Designing a nanobody against a GST N-terminal domain-containing protein

The target was a GST N-terminal domain-containing protein, with this sequence: MFVKALRVGLGQLIIFIDFITRPRKQQRPVAAQTQVEQAAKGLTLYQFHACPFCVKTRRTLRRLNVPVALRDAKNNEQDRQTLLEQGGKIKVPCLRIEENGQTTWMYESKVIIEYLDKRFAAA

The starting binder was a nanobody, numbered here sequentially along its chain: DVQLVESGGGVVQPGGSLRLSCVASGYTSSIILMGWYRQAPGKEREKVAHILSPRNTSYADSAKGRFTISRDESKNTVYLQMNSLRPEDTAAYYCRALGASPTGGYWGQGTLVTVSS

The two are predicted to dock like this:
Amino acid sequence: MFVKALRVGLGQLIIFIDFITRPRKQQRPVAAQTQVEQAAKGLTLYQFHACPFCVKTRRTLRRLNVPVALRDAKNNEQDRQTLLEQGGKIKVPCLRIEENGQTTWMYESKVIIEYLDKRFAAA
Amino acid sequence: DVQLVESGGGVVQPGGSLRLSCVASGYTSSIILMGWYRQAPGKEREKVAHILSPRNTSYADSAKGRFTISRDESKNTVYLQMNSLRPEDTAAYYCRALGASPTGGYWGQGTLVTVSS
Repeated sequence: MFVKALRVGLGQLIIFIDFITRPRKQQRPVAAQTQVEQAAKGLTLYQFHACPFCVKTRRTLRRLNVPVALRDAKNNEQDRQTLLEQGGKIKVPCLRIEENGQTTWMYESKVIIEYLDKRFAAA
Repeated sequence: DVQLVESGGGVVQPGGSLRLSCVASGYTSSIILMGWYRQAPGKEREKVAHILSPRNTSYADSAKGRFTISRDESKNTVYLQMNSLRPEDTAAYYCRALGASPTGGYWGQGTLVTVSS
């Protein structure tokens, strides 16, 4: 019980710190933001909520103001199975990119973050 | 349309080396990621390596330590240096480029690599 309470407390602390330190969203003209939101429909982030690398990736998405769908690969068995079977391994964060009938499963937070920056920072 | 042209495939003995090249042309937006995939007969296409920048590369476990991906952004060309080749590396190797456009990624026609004694 005490060990479980510590893990829950640390997880909640991480989430709380992330919330109060969250980056400001990038502002765009309405037309540009609409294009970003259309592009985001093809993007899905498989993640664990309290994973530090996933937190870093979600913070990047917030800063860039890109509303990417999130999937819970820790607690949702189907999302975890999809990540394993289609992505190839249960490792998070993983960005699924579905565009022009093609799907890319992009692992590693450093790769995902640079991809998002290059794609959306100037948008 | 974007076209990707691979070259450098061939037949090599185990332990040998090959260098693959892929040139991208016809793009209307920035190419963000370039990479290599491979498909052996009867198997699914799998990632070999990706590159976004000189300091941001990613390799499949099977390629780590033996393969090196590099990119010349001025020429929109990606290279795959393959060393210490093994028979299990035999496959069609495909170049991939992923751009800023929501219309997605592009694939090359492939170049065949055969590793046999």

All structures and binding effects described here are computational predictions, not measurements.

The first round made the swap R96I in the binder's CDR3, and predicted binding was essentially unchanged. Arg96 had hydrogen-bonded to the target's Thr104, which the nonpolar isoleucine only grazed. Binder residues Leu52 and Ser53 also lost hydrogen bonds, but the backbone of binder Gly105 gained bonds to target Glu99 and Asn100, perhaps in compensation. The starting design was retained.

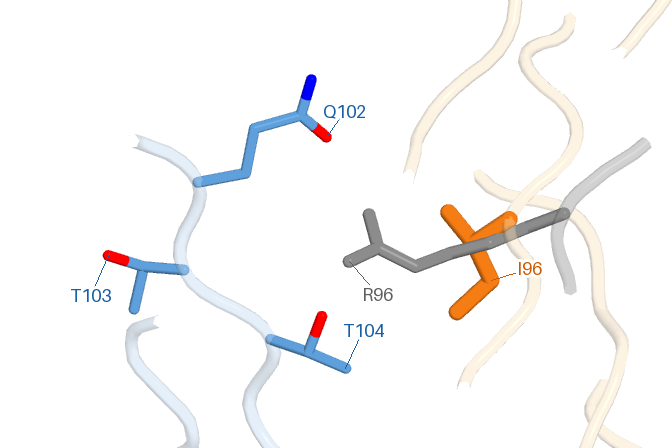
R96I beside target Gln102, Thr103 and Thr104, with the old side chain in gray, the new one in orange and target residues in blue. Only one of the repeated predictions is pictured each time, with dashes for its possible hydrogen bonds; the description keeps to bonds found in a majority of the models.

Round 2 combined S58R in CDR2 with A100E in CDR3, for a large predicted loss. Binder Ser58 had hydrogen-bonded to target Glu108, and the backbone of binder Ala100 to target Arg119. Each new side chain looked complementary in charge to that partner, yet the variant could not be placed reliably on the target. Neither swap could be blamed individually, and both were dropped.

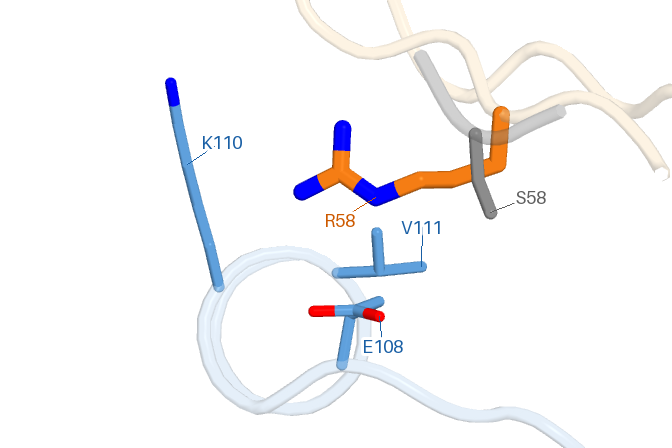
S58R with target Glu108, Lys110 and Val111.

With L33Y in CDR1 and N56D in CDR2, round 3 gave a design expected to be a much weaker binder. Leu33 had only brushed target Met106, but Asn56 had rested against target Lys110, Val111 and Glu114, hydrogen-bonding to Glu114 and the Lys110 backbone. The variant's position was uncertain. Aspartate may have been repelled by Glu114, or the larger tyrosine may not have fitted. The pair was discarded.

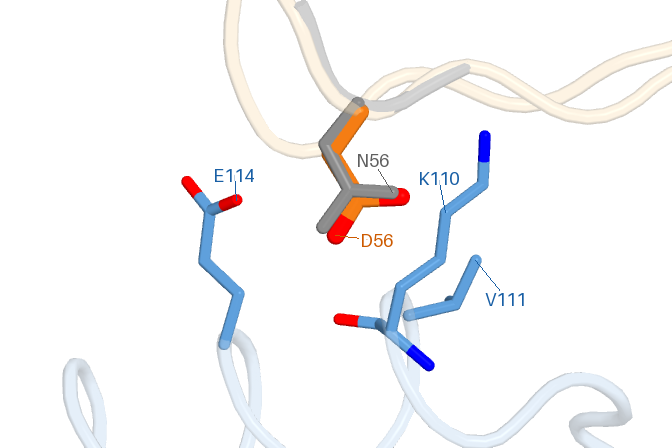
N56D, laid onto the earlier design's pose, with target Lys110, Val111 and Glu114.

In round 4, G105L in CDR3 made the modelled interface deteriorate. The binder's glycine had scarcely met target Gln102, and no dependable arrangement emerged with leucine. Glycine takes little room and permits unusual backbone angles, and the loop may have needed either property, so it stayed.

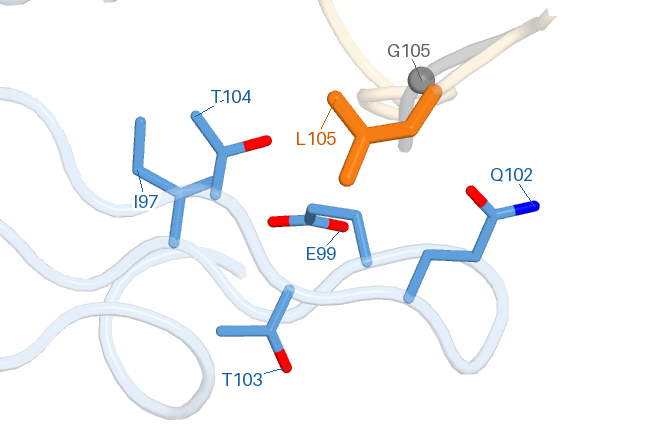
G105L with target Ile97, Glu99, Gln102, Thr103 and Thr104.

Round 5 tried N56S, with no appreciable predicted change. Serine kept the hydrogen bond to target Glu114 and the contact with Val111, but let go of Lys110. The backbone of binder Arg55 bonded to Lys110 instead, and binder Arg96 gained a bond to the target's Thr103 backbone. A smaller neutral polar residue apparently sufficed here, though the swap was not adopted.

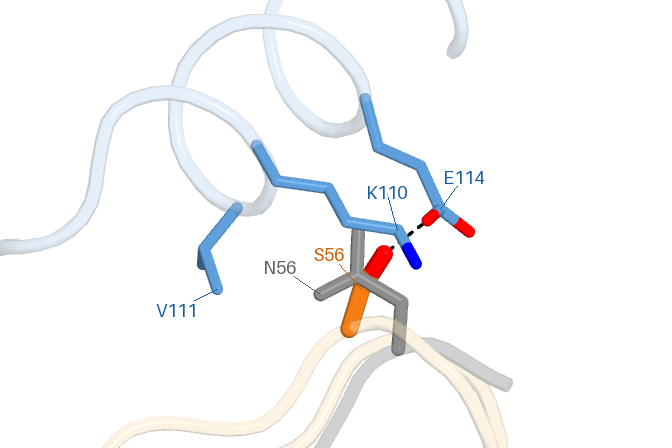
N56S with target Lys110, Val111 and Glu114.

The CDR3 swap S101L, in round 6, brought a predicted loss and was rejected. Binder Ser101 had made only glancing contact with target Glu99 and Arg119, and the leucine variant had no well-defined placement. Such slight contacts did not explain the result.

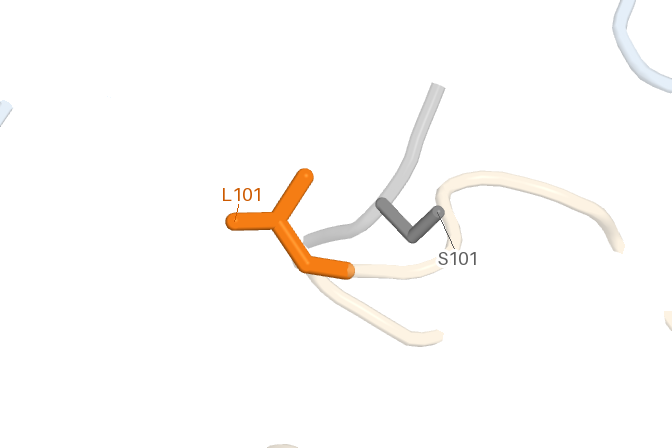
S101L, with no target residue close enough to be drawn.

Round 7 paired T57E in CDR2 with T103N in CDR3, and the modelled interface held about level. Thr57 had skimmed target Lys110, but glutamate found no lasting partner despite its opposite charge. Asn103 lost the backbone hydrogen bond that the binder's Thr103 had made to target Asn100, while binder Arg55 gained one to Lys110. The starting design remained the best design so far.

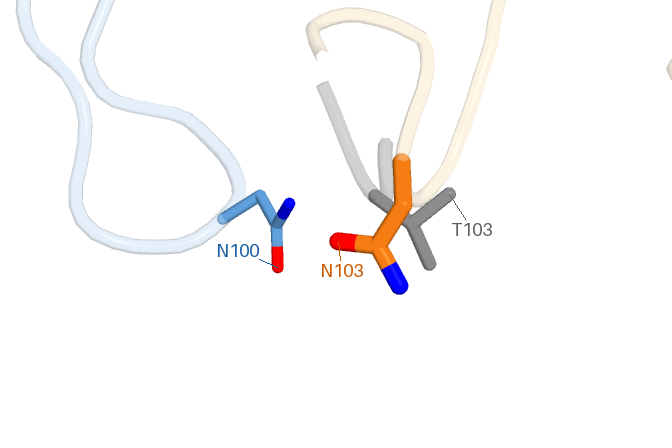
T103N with target Asn100.

After S53D in CDR2, the round 8 design was expected to be a weaker binder. Ser53 had hydrogen-bonded to target Glu114, and with aspartate the complex could not be modelled with confidence. A hydroxyl can donate a hydrogen bond to glutamate, whereas another carboxylate would probably repel it. Serine was kept.

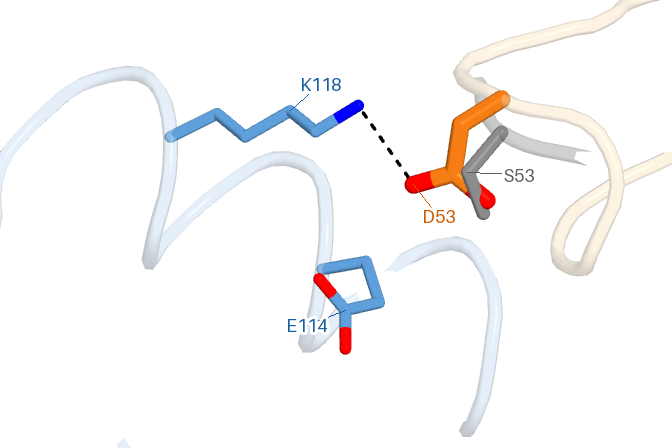
S53D with target Glu114 and Lys118.

Round 9 introduced A100R in CDR3 and produced a large predicted gain. Arginine preserved alanine's backbone hydrogen bond to target Arg119 and added a bond to the backbone of target Lys118. Although both of these helix residues are positively charged, a long side chain that donates hydrogen bonds can reach a backbone carbonyl, which plausibly explained the benefit. Binder Pro102 also settled against target Glu99, and the backbone of binder Thr57 bonded to target Lys110. This became the best design so far.

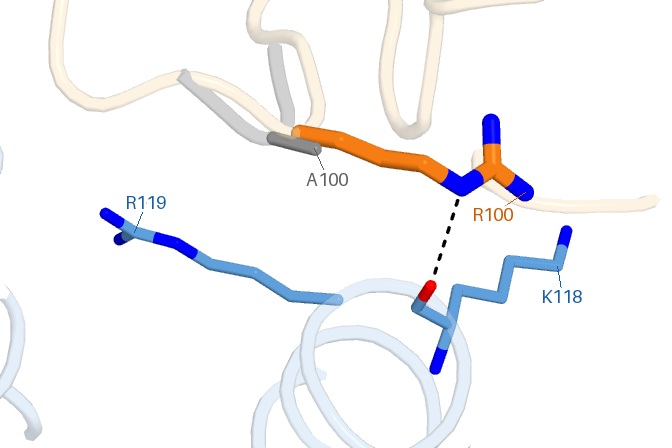
A100R with target Lys118 and Arg119.

When round 10 applied R100H to that design, the modelled interface deteriorated sharply. Histidine retained the backbone bond to target Arg119 but lost the bond to the Lys118 backbone, and binder Thr57 lost its bond to Lys110. Like alanine, histidine probably lacked the necessary reach. Arginine stayed.

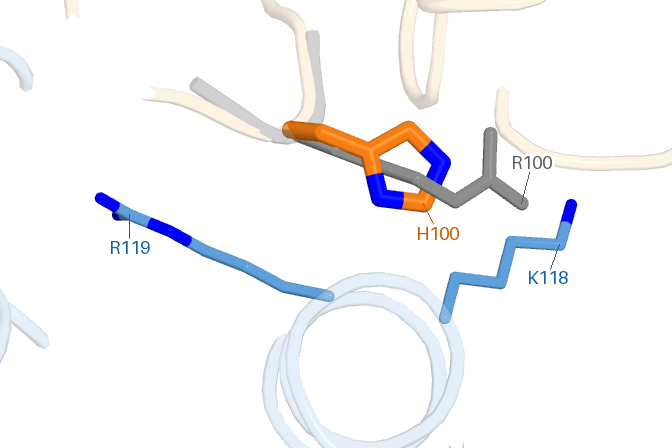
R100H with target Lys118 and Arg119.

Round 11 joined I32L in CDR1 with G104S in CDR3, at a large predicted loss. Leucine lay against target Tyr115, Lys118 and Arg119 just as isoleucine had, while binder Ser104 remained peripheral, near target Glu99 and Asn100. The visible damage lay elsewhere: binder Thr57, Ser58 and Trp107 lost their hydrogen bonds to target Lys110, Glu108 and Gln102, respectively. Either swap might have shifted the binder, and neither was kept.

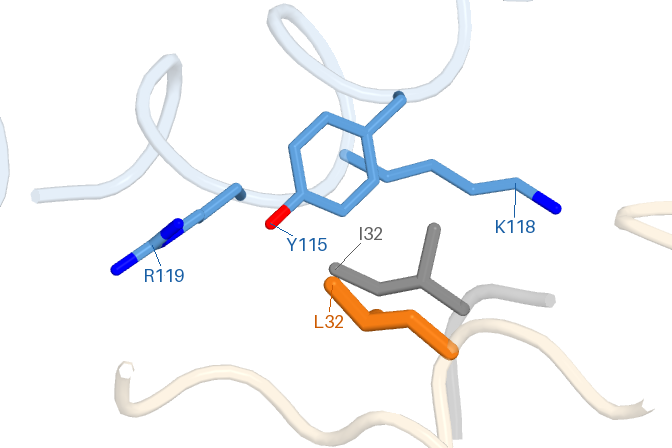
I32L with target Tyr115, Lys118 and Arg119.

In round 12, I32L was combined with P102I in CDR3, and the design was expected to be a far weaker binder. No trustworthy placement was found, leaving in doubt both the contacts of binder residue 32 with the target helix and the contact Pro102 had made with target Glu99. The recurrence of I32L cast suspicion on it, but it was never tested alone. Both swaps were dropped.

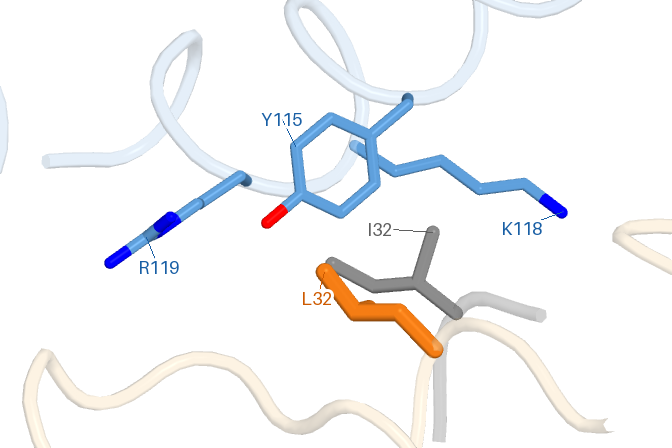
I32L with target Tyr115, Lys118 and Arg119.

Round 13 made T103S in the binder's CDR3, leaving predicted binding much as before. The hydrogen bond to target Asn100 survived, as suited a bond made by the binder's backbone. Threonine's methyl group seemed dispensable, but with no gain the swap was not carried forward.

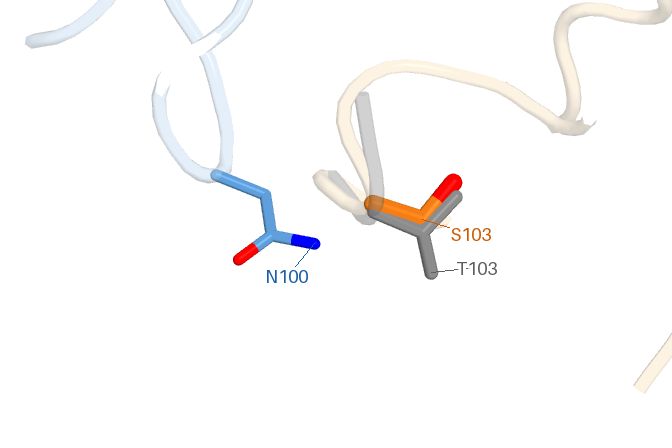
T103S with target Asn100.

L98I, also in CDR3, caused a large predicted loss in round 14. Leu98 had leaned on the ring of target Tyr115, whereas isoleucine touched target Thr104 instead. Binder Arg96 gained a bond to target Gln102, but binder Thr57 lost its bond to Lys110, and Pro102 its contact with Glu99. Branching closer to the backbone may have altered how the loop sat, even though the two residues are isomers. Leucine was retained.

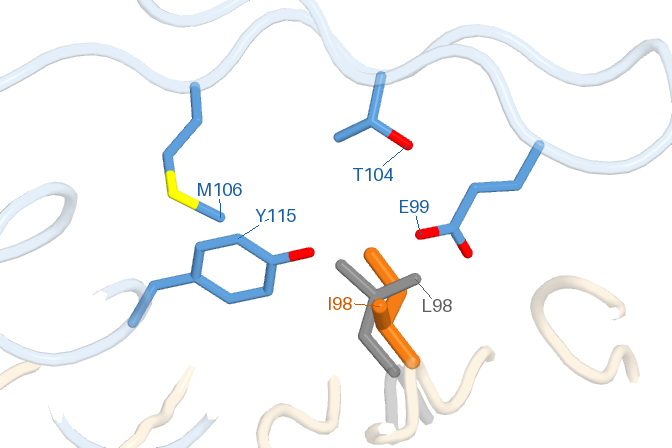
L98I with target Glu99, Thr104, Met106 and Tyr115.

Round 15 tested P102N in CDR3, and the modelled interface neither improved nor deteriorated noticeably. Asparagine kept proline's contact with target Glu99, reached target Ala39 and hydrogen-bonded to target Arg119. These additions may have been offset by the loss of proline's rigidity. The round 9 design remained the best design so far.

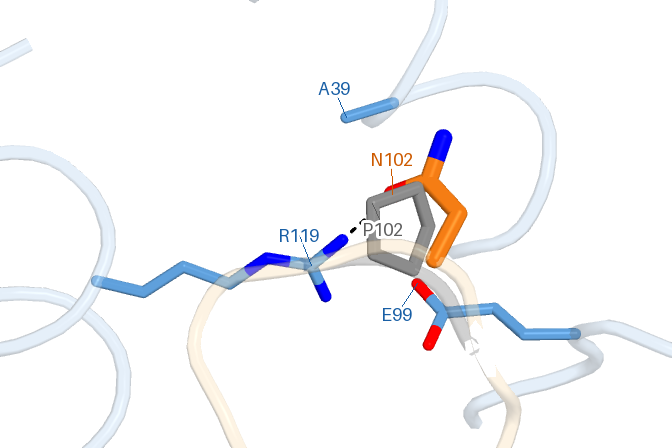
P102N with target Ala39, Glu99 and Arg119.

In round 16, S58E in CDR2 yielded a predicted gain. Serine's hydrogen bond to target Glu108 gave way to broader contact with target Met106, Tyr107 and Glu108, and a hydrogen bond to the Tyr107 backbone. Reaching that backbone presumably outweighed the like charge of Glu108. Binder Lys47 and Asn56 gained bonds to the backbones of target Trp105 and Val111, respectively, and binder Leu98 met target Thr104, although binder Leu52 and Thr57 lost their backbone bonds. The swap joined A100R in the best design so far.

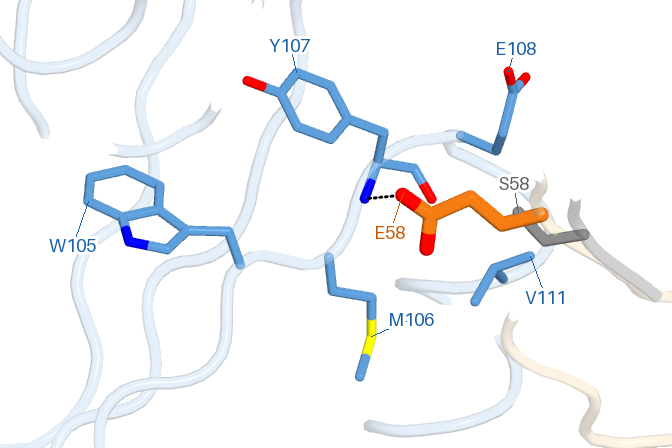
S58E with target Trp105, Met106, Tyr107, Glu108 and Val111.

Round 17 made L52I and N56S together in CDR2, and the modelled interface improved. Isoleucine kept leucine's contacts with target Val111, Glu114 and Tyr115 and extended them to Lys118. Serine gave up asparagine's bonds to the target backbone but still touched Val111 and bonded to Glu114. Binder Leu98 moved from target Thr104 back to Tyr115. N56S alone had been neutral in an earlier background, hinting that L52I contributed, but the gain could be assigned only to the pair. Both swaps were kept.

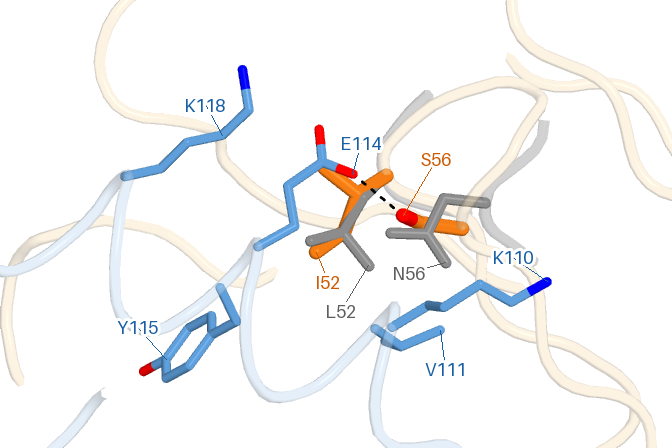
L52I and N56S with target Lys110, Val111, Glu114, Tyr115 and Lys118.

The best design overall carried L52I, N56S, S58E and A100R. Its interface was modelled with confidence, and it was expected to be a much stronger binder than the starting nanobody. Its sequence was: DVQLVESGGGVVQPGGSLRLSCVASGYTSSIILMGWYRQAPGKEREKVAHIISPRSTEYADSAKGRFTISRDESKNTVYLQMNSLRPEDTAAYYCRALGRSPTGGYWGQGTLVTVSS

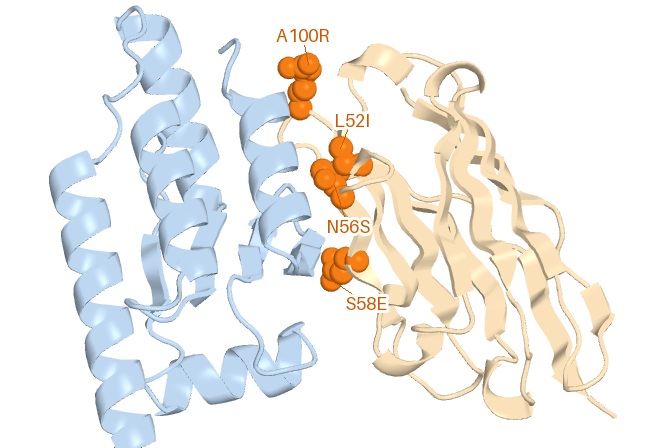
The final complex, with the target in pale blue, the binder in pale orange and the side chains that differ from the start as orange spheres.

Against this target, the predictions favor a binder that covers the helical surface formed by Val111, Glu114, Tyr115, Lys118 and Arg119 with aliphatic side chains: isoleucine at binder positions 32 and 52, and leucine at 98. They favor neutral hydrogen-bond donors at binder positions 53 and 56, facing target Glu114. They also favor long side chains that reach the target's backbone, namely arginine at binder position 100 for Lys118 and glutamate at 58 for Tyr107. Binder positions 96, 102 and 103 accepted some substitutions with little predicted effect. In the binder's framework, Lys47 bonded to target Trp105, Trp107 bonded to target Gln102, and Asp61 formed a salt bridge with target Lys89, while Lys64 sat near the like charge of target Lys91. None of these framework positions was varied.

The predictions disfavor aspartate facing target Glu114, most clearly at binder position 53. They also disfavor shorter residues at binder position 100, isoleucine at 98, and leucine at 101 or 105, while leucine at 32 remains suspect. Matching opposite charges was a poor guide here, since the clearest predicted gains from single swaps placed arginine beside the target's positive residues and glutamate beside its Glu108, each bonding to the backbone.